Mutations in a nanobody against an Aeromonas CesT family chaperone

The target is a CesT family type III secretion system chaperone from Aeromonas.

Target sequence: MNLYTTRLGELAAHLDIGTIDQDETGHACLTLDKLWAIHLAPLDGESLVMFLRAGVLGGEAQARELLQDNLFSPEPGTIRVALGQDNHLILWCQLSLAKAEAPQLQRALQQLVAKAVMLASETGERPRGDSVPSLRV

Starting nanobody sequence: QVQLQESGGGLVQAGGSLRLSCTTSGFTINDLIVSWFRQAPGEEREFVGRIIAFIGDIRYADSVKGRFTISRDNAKNTFYLQMNSLKTEDTAVYYCAARDLYGNKLYWGQGTQVTVSS

The two are predicted to dock like this:
């Protein structure tokens, strides 16, 4: 059993959910309230990526701010922003498998969703629905 | 109604090429995670490759890296598997499978036969 699979099992136990199933490439998806899809995948033998598809890029001013926010940081699990091929913002972070224990993975999940919600409120773009999704991590 | 349809299979000589298509209907194409699998008679299903459409991340099984390429045409709602330098061990029924961003349900095509003769 590789370390990535071990870390997913530890995260599932920590979150008090069943299993986190992965595909043949190691890709896994956690869904929250069937609204927030958080993707996990191995990047190499030593790290994983956690990512989320957020709203559509709102324009040049937002793009400039997001690029300014992407400056390097010593904090592990810093949330980065990229642009997907469908013009949606992709929020992501990279974590070392050796250091990514379940509480750190949970913190990264919470930070990804929190930033997605923050970006949606700033642009006025929200997921369809009557309420803000609850975060349970 | 959600459907997947593979096409493009057939008989080809070793060293040859073939392009498979997976035409989707009832999906928003950038919401999809699309995988290709193959199964030879009497063997377990084998992963071939996968694309996460909204970011364009593509990963391949080691057995096909450098010979097979996944691509797509959004206007035609179609994903492709280009198979080059075919070998007799590539003989199998090829399937495409899709799920949306949330991964809740996996939809399968009917499969298309690829036969590589020596």

All structures and binding effects here are computed predictions, and none was measured.

The first variant changes the nanobody's CDR2 with Phe54Arg and Gly56Ile, and is predicted to bind far more weakly than the start. Phe54 lies against target His39, Phe51, Arg53 and Ile90 and makes a backbone hydrogen bond with target Gln85, which Gly56 only grazes. The variant has no reliable binding pose. Arginine probably suits this partly hydrophobic, positively charged patch poorly, although Ile56 may also contribute.

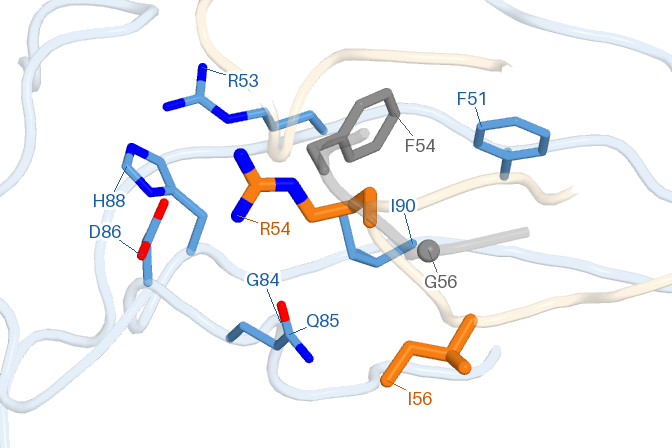
Phe54Arg and Gly56Ile near target Phe51, Arg53, Gln85 and Ile90, with old side chains gray, new ones orange and target residues blue. Only one of the repeated predictions is pictured each time, with dashes for its possible hydrogen bonds; the discussion ignores those that don't recur across predictions.

Gly56Asp alone is computed to be favorable. Aspartate rests against the target's Gln85, a polar loop residue that glycine hardly reaches, and this added contact may explain the gain. The variant becomes the parent sequence, meaning the best design so far, on which further mutations are made and judged.

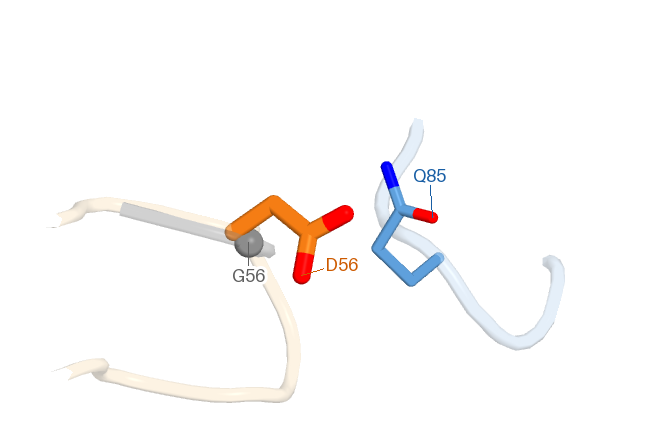
Gly56Asp beside target Gln85.

In CDR3, Asp100Leu with Leu101Phe is predicted to stabilize the complex, and both are kept. Leu101 merely brushes target Ala37, His39 and Arg53, whereas the larger phenylalanine presses against them and target Arg128. Binder Asn30 also gains contacts with target Arg53 and Gln85. Position 100 has no persistent target contact before or after, but either mutation could be responsible.

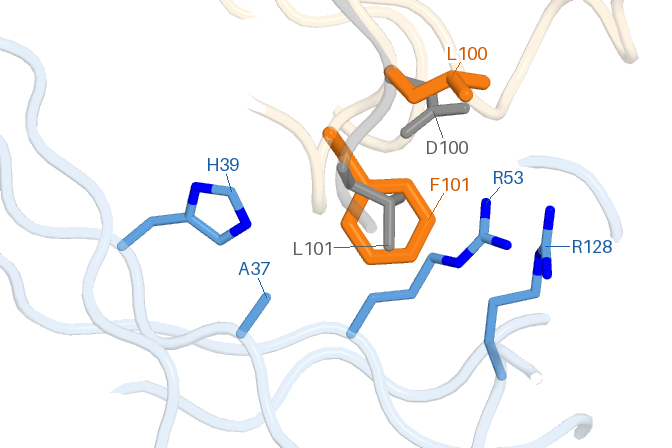
Asp100Leu and Leu101Phe with target Ala37, His39, Arg53 and Arg128.

With Arg99Asp and Asn104Thr, also in CDR3, predicted affinity is much lower. Arg99 only skims target His27 and Cys29, and Asn104 makes no lasting contact, yet the variant cannot be placed with confidence. These contacts do not explain the loss, though charge reversal or an altered loop shape might.

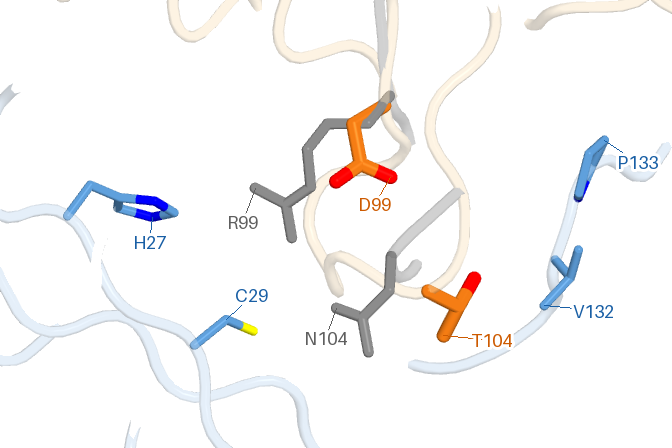
Arg99Asp and Asn104Thr with target His27, Cys29, Val132 and Pro133.

Arg59Ile in CDR2 is computed to be highly unfavorable. The arginine lies along target Thr25 and donates a hydrogen bond to the backbone of target Pro42. Isoleucine is shorter and its side chain cannot form that bond, which may be why no dependable pose emerges.

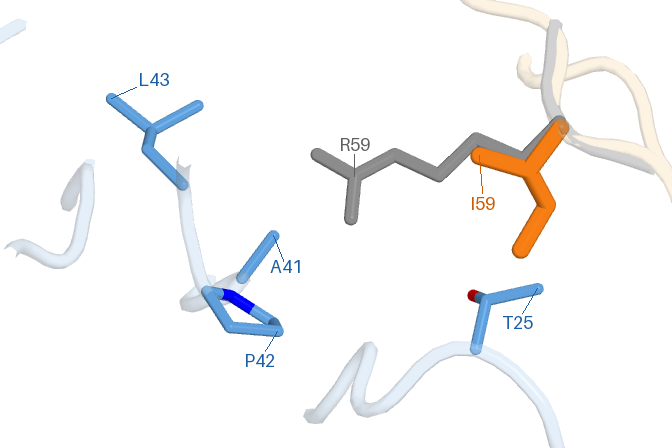
Arg59Ile overlaid on the parent's pose, near target Thr25 and Pro42.

The CDR1 mutation Asp31Trp is predicted to destabilize the complex severely. In the parent sequence, Asp31 forms salt bridges with target Arg53 and Arg128. A bulky, neutral tryptophan cannot pair with those charges, a likely reason the variant lacks a well-defined binding mode.

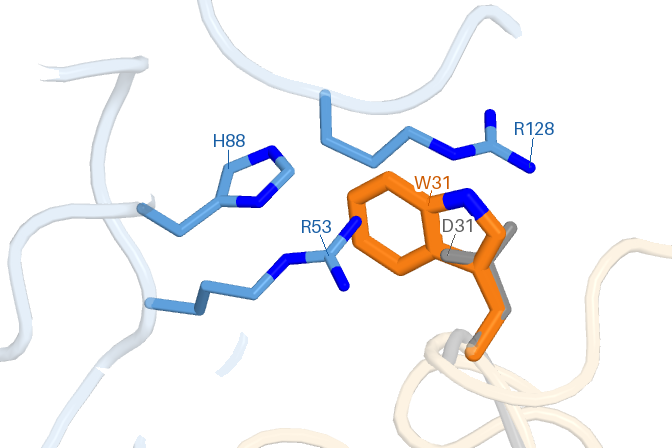
Asp31Trp overlaid on the parent's pose, near target Arg53 and Arg128.

When Ile55Phe in CDR2 is combined with Arg99Tyr in CDR3, the modelled interaction gets much weaker. Ile55 nestles against Phe51 and Ile90 on the target's strands, where a rigid ring may not fit. However, the variant has no trustworthy pose and also lacks Arg99, so the cause stays open.

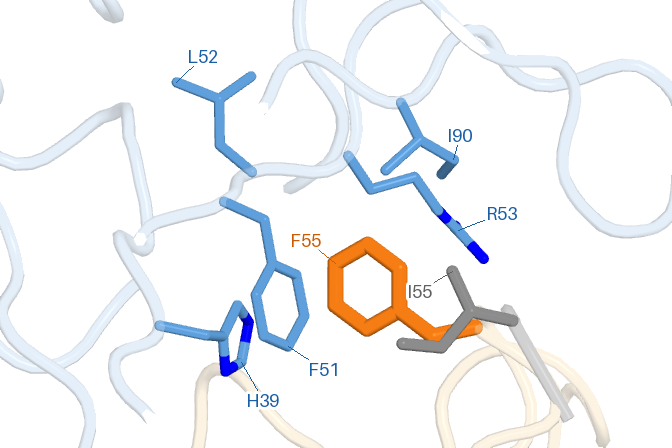
Ile55Phe overlaid on the parent's pose, near target Phe51 and Ile90.

Asp56Gly with Phe101Asp leaves predicted affinity about the same, so the parent sequence stays. Glycine gives up the hydrogen bond that Asp56 now makes to target Gln85, and binder Asn30 and Arg72 lose contacts with the same loop. Asp101 trades the ring's broad packing for a salt bridge with target Arg53, which may offset those losses.

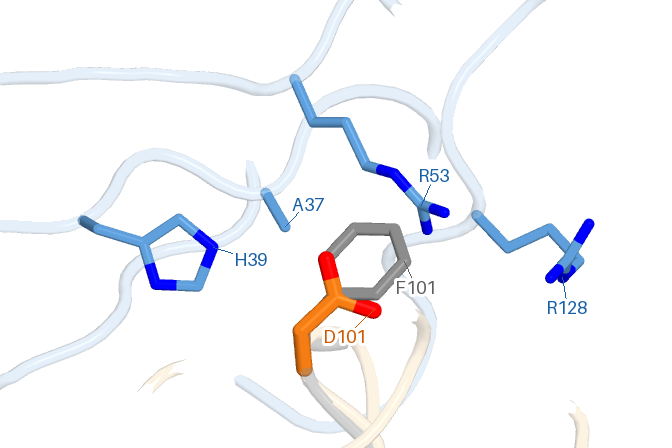
Phe101Asp with target Ala37, His39, Arg53 and Arg128.

The CDR3 variant Tyr102Trp is predicted to bind more weakly. Tyr102 hydrogen bonds to target Arg128 and sits against it and target Val132 and Pro133, while tryptophan only grazes target Thr31 and Ala37. A backbone hydrogen bond between binder Asn30 and target Arg53 also disappears. The larger ring, lacking a hydroxyl, seems unable to take tyrosine's place in this loop.

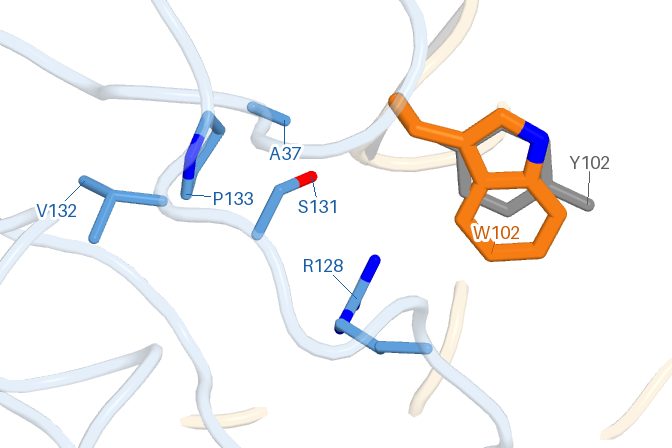
Tyr102Trp with target Ala37, Arg128, Val132 and Pro133.

Pairing Tyr102Trp with Phe101Leu is computed to be roughly neutral, and neither is kept. Trp102 again makes only glancing contact, but Leu101 forms a backbone hydrogen bond with target His39 and leans on target Arg53. Since Tyr102Trp alone is unfavorable in the model, leucine appears to compensate, perhaps by leaving its bulky neighbor more room.

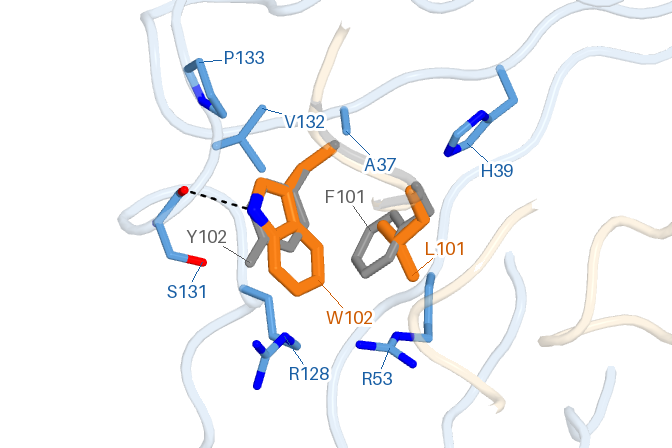
Phe101Leu and Tyr102Trp with target Ala37, His39, Arg53 and Arg128.

Asp31Gly in CDR1 and Ile52Val in CDR2 together make predicted affinity far lower, and no convincing pose remains. Glycine removes the salt bridges to target Arg53 and Arg128, while valine shortens a side chain that meets target His27. Losing the charge would fit the Asp31Trp result, though valine's share is unknown.

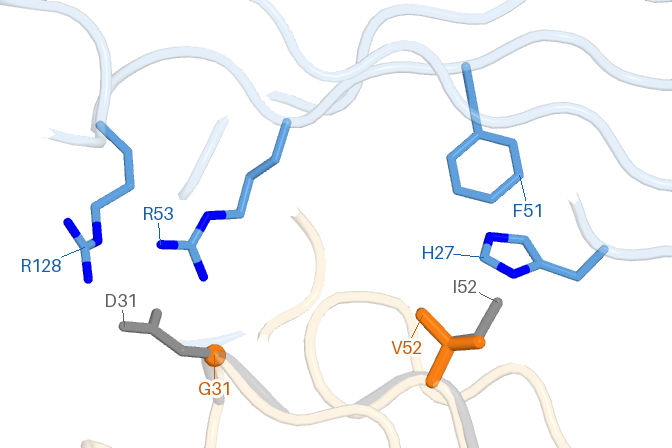
Asp31Gly and Ile52Val overlaid on the parent's pose, near target His27, Arg53 and Arg128.

The variant carrying Asp56Asn and Phe101Ser is predicted to bind more tightly and becomes the parent sequence. Asn56 rests on target Gln85 in place of aspartate's hydrogen bond, and Ser101 gives up the ring's packing, only skimming target Cys29, Ala37 and His39. Elsewhere, binder Arg50 gains a salt bridge with target Asp23, while binder Asn30 loses contacts with target Arg53 and Gln85. The mutated residues' own contacts do not explain the gain. The new salt bridge may help, as may removing a negative charge from the neighborhood of target Asp86.

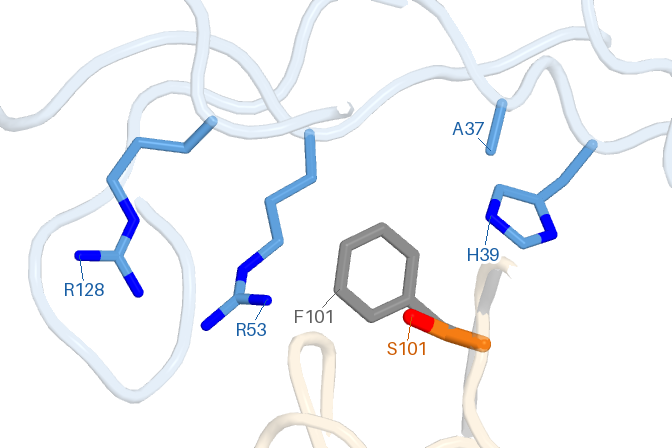
Phe101Ser with target Ala37, His39, Arg53 and Arg128.

Ile29Phe and Val34Leu in CDR1 leave the modelled interaction essentially unchanged and are not carried forward. Both positions stay hydrophobic, and neither steadily engages the target before or after. Binder Ile33 settles against target His27, and the salt bridge to target Asp23 passes from binder Arg50 to Arg99, apparently an even exchange.

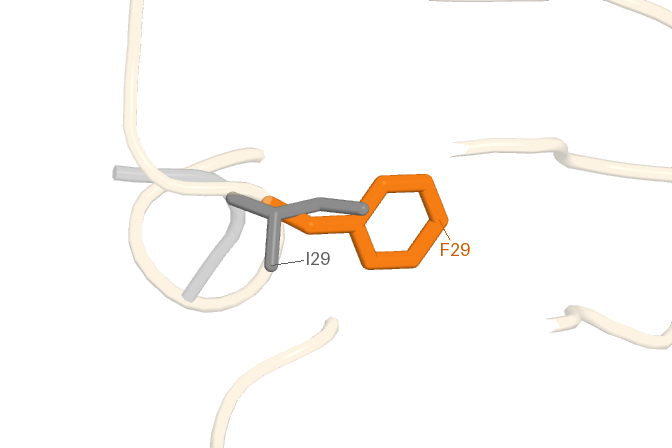
Ile29Phe, with no target residue close enough to draw.

Ile33His in CDR1 with Phe54Gln in CDR2 is predicted to destabilize the complex greatly, leaving its pose uncertain. Ile33 has only marginal contact with target His27, whereas Phe54 covers the patch around target Phe51 and Ile90. Replacing that ring with a polar side chain is the likelier cause, as in the first variant, but neither case isolates it.

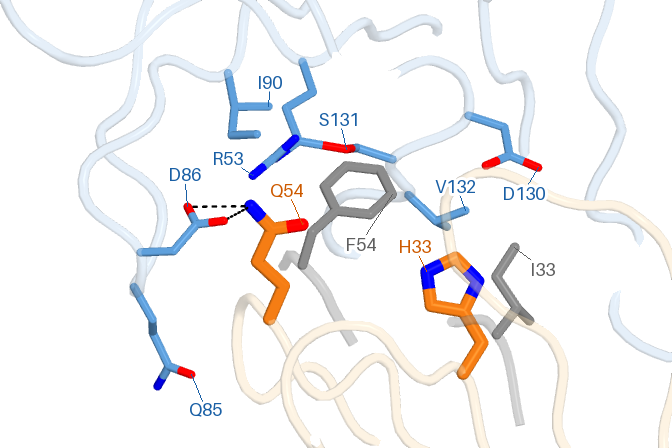
Ile33His and Phe54Gln with target Arg53, Gln85, Ile90 and Val132.

Ile52Thr together with Tyr102Leu is computed to be strongly unfavorable. The smaller, more polar threonine nearly loses isoleucine's contact with target His27, and binder Arg50 shifts its packing from target Thr25 to His27. Tyr102, which in this parent sequence just brushes target Ala37, Asp130 and Val132, gives way to a leucine lying against target Leu35, Trp36 and Ala37. That new packing may fail to repay the loss at position 52, or may itself pull CDR3 out of place.

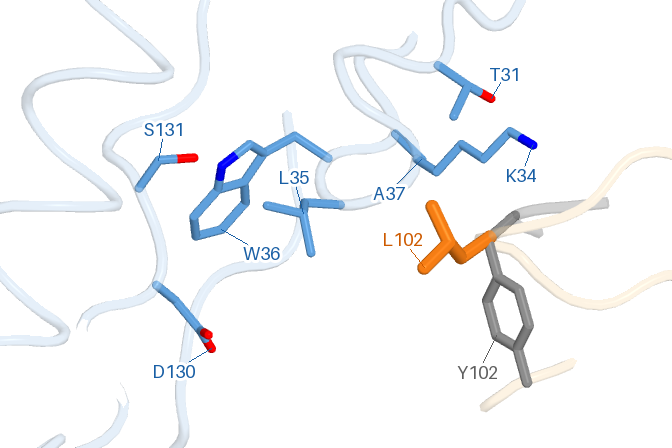
Tyr102Leu with target Leu35, Trp36, Ala37 and Asp130.

With Arg59Glu, the modelled interaction gets weaker. Glutamate still lies along target Thr25 but cannot donate the hydrogen bond to the backbone of target Pro42, and target Asp23 again switches from binder Arg50 to Arg99. Both replacements at position 59 lack arginine's donor groups, suggesting that this bond matters.

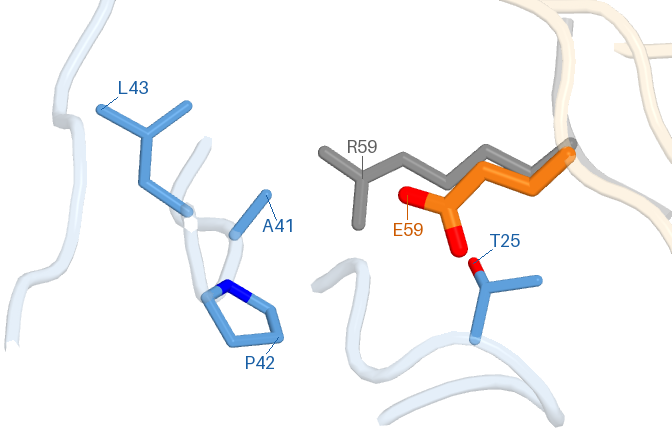
Arg59Glu near target Thr25 and Pro42.

Leu100Thr in CDR3 lowers predicted affinity. Neither residue holds a steady contact with the target, so the interface offers no direct explanation. Leucine may support the loop's shape, which would also allow a role for Asp100Leu in the earlier paired gain.

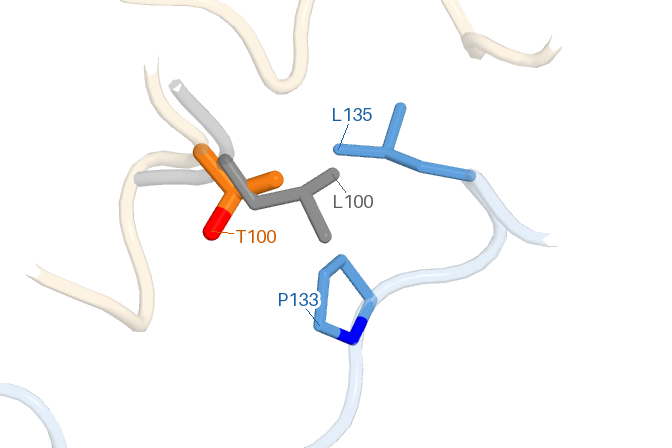
Leu100Thr with target Pro133 and Leu135.

The best design overall is the variant produced by Asp56Asn and Phe101Ser. It differs from the start by Gly56Asn, Asp100Leu and Leu101Ser, has a confidently modelled interface, and is predicted to bind far more tightly than the start.

Final nanobody sequence: QVQLQESGGGLVQAGGSLRLSCTTSGFTINDLIVSWFRQAPGEEREFVGRIIAFINDIRYADSVKGRFTISRDNAKNTFYLQMNSLKTEDTAVYYCAARLSYGNKLYWGQGTQVTVSS

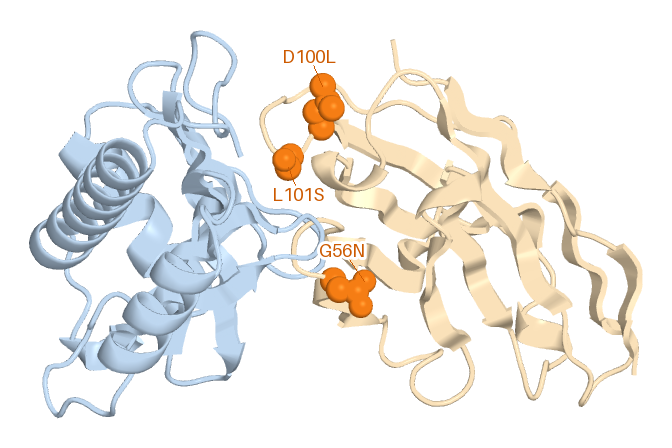
The whole final complex, with the target pale blue, the binder pale orange and side chains that differ from the start as orange spheres.

Against this target, the predictions favor an interface centered on CDR2. It uses aromatic Phe54 and aliphatic Ile55 on the target's Phe51 and Ile90 patch, hydrophobic Ile52 against target His27, and a small polar side chain at position 56 beside target Gln85. Charged binder residues surround this core: Asp31 pairs with target Arg53, Arg50 with target Asp23, and Arg59 reaches the backbone of target Pro42. Framework Phe37 and Phe47, never varied here, rest on the target loop containing Glu24.

In CDR3, the predictions favor leucine over threonine at position 100, and keeping Arg99 and Tyr102, while position 101 accepts varied side chains and needs no large ring. They argue against removing the acid at position 31 or the arginine at 59, putting polar residues at 54, shrinking 52 or enlarging 55, although the evidence for positions 52, 54, 55 and 99 comes only from paired mutations.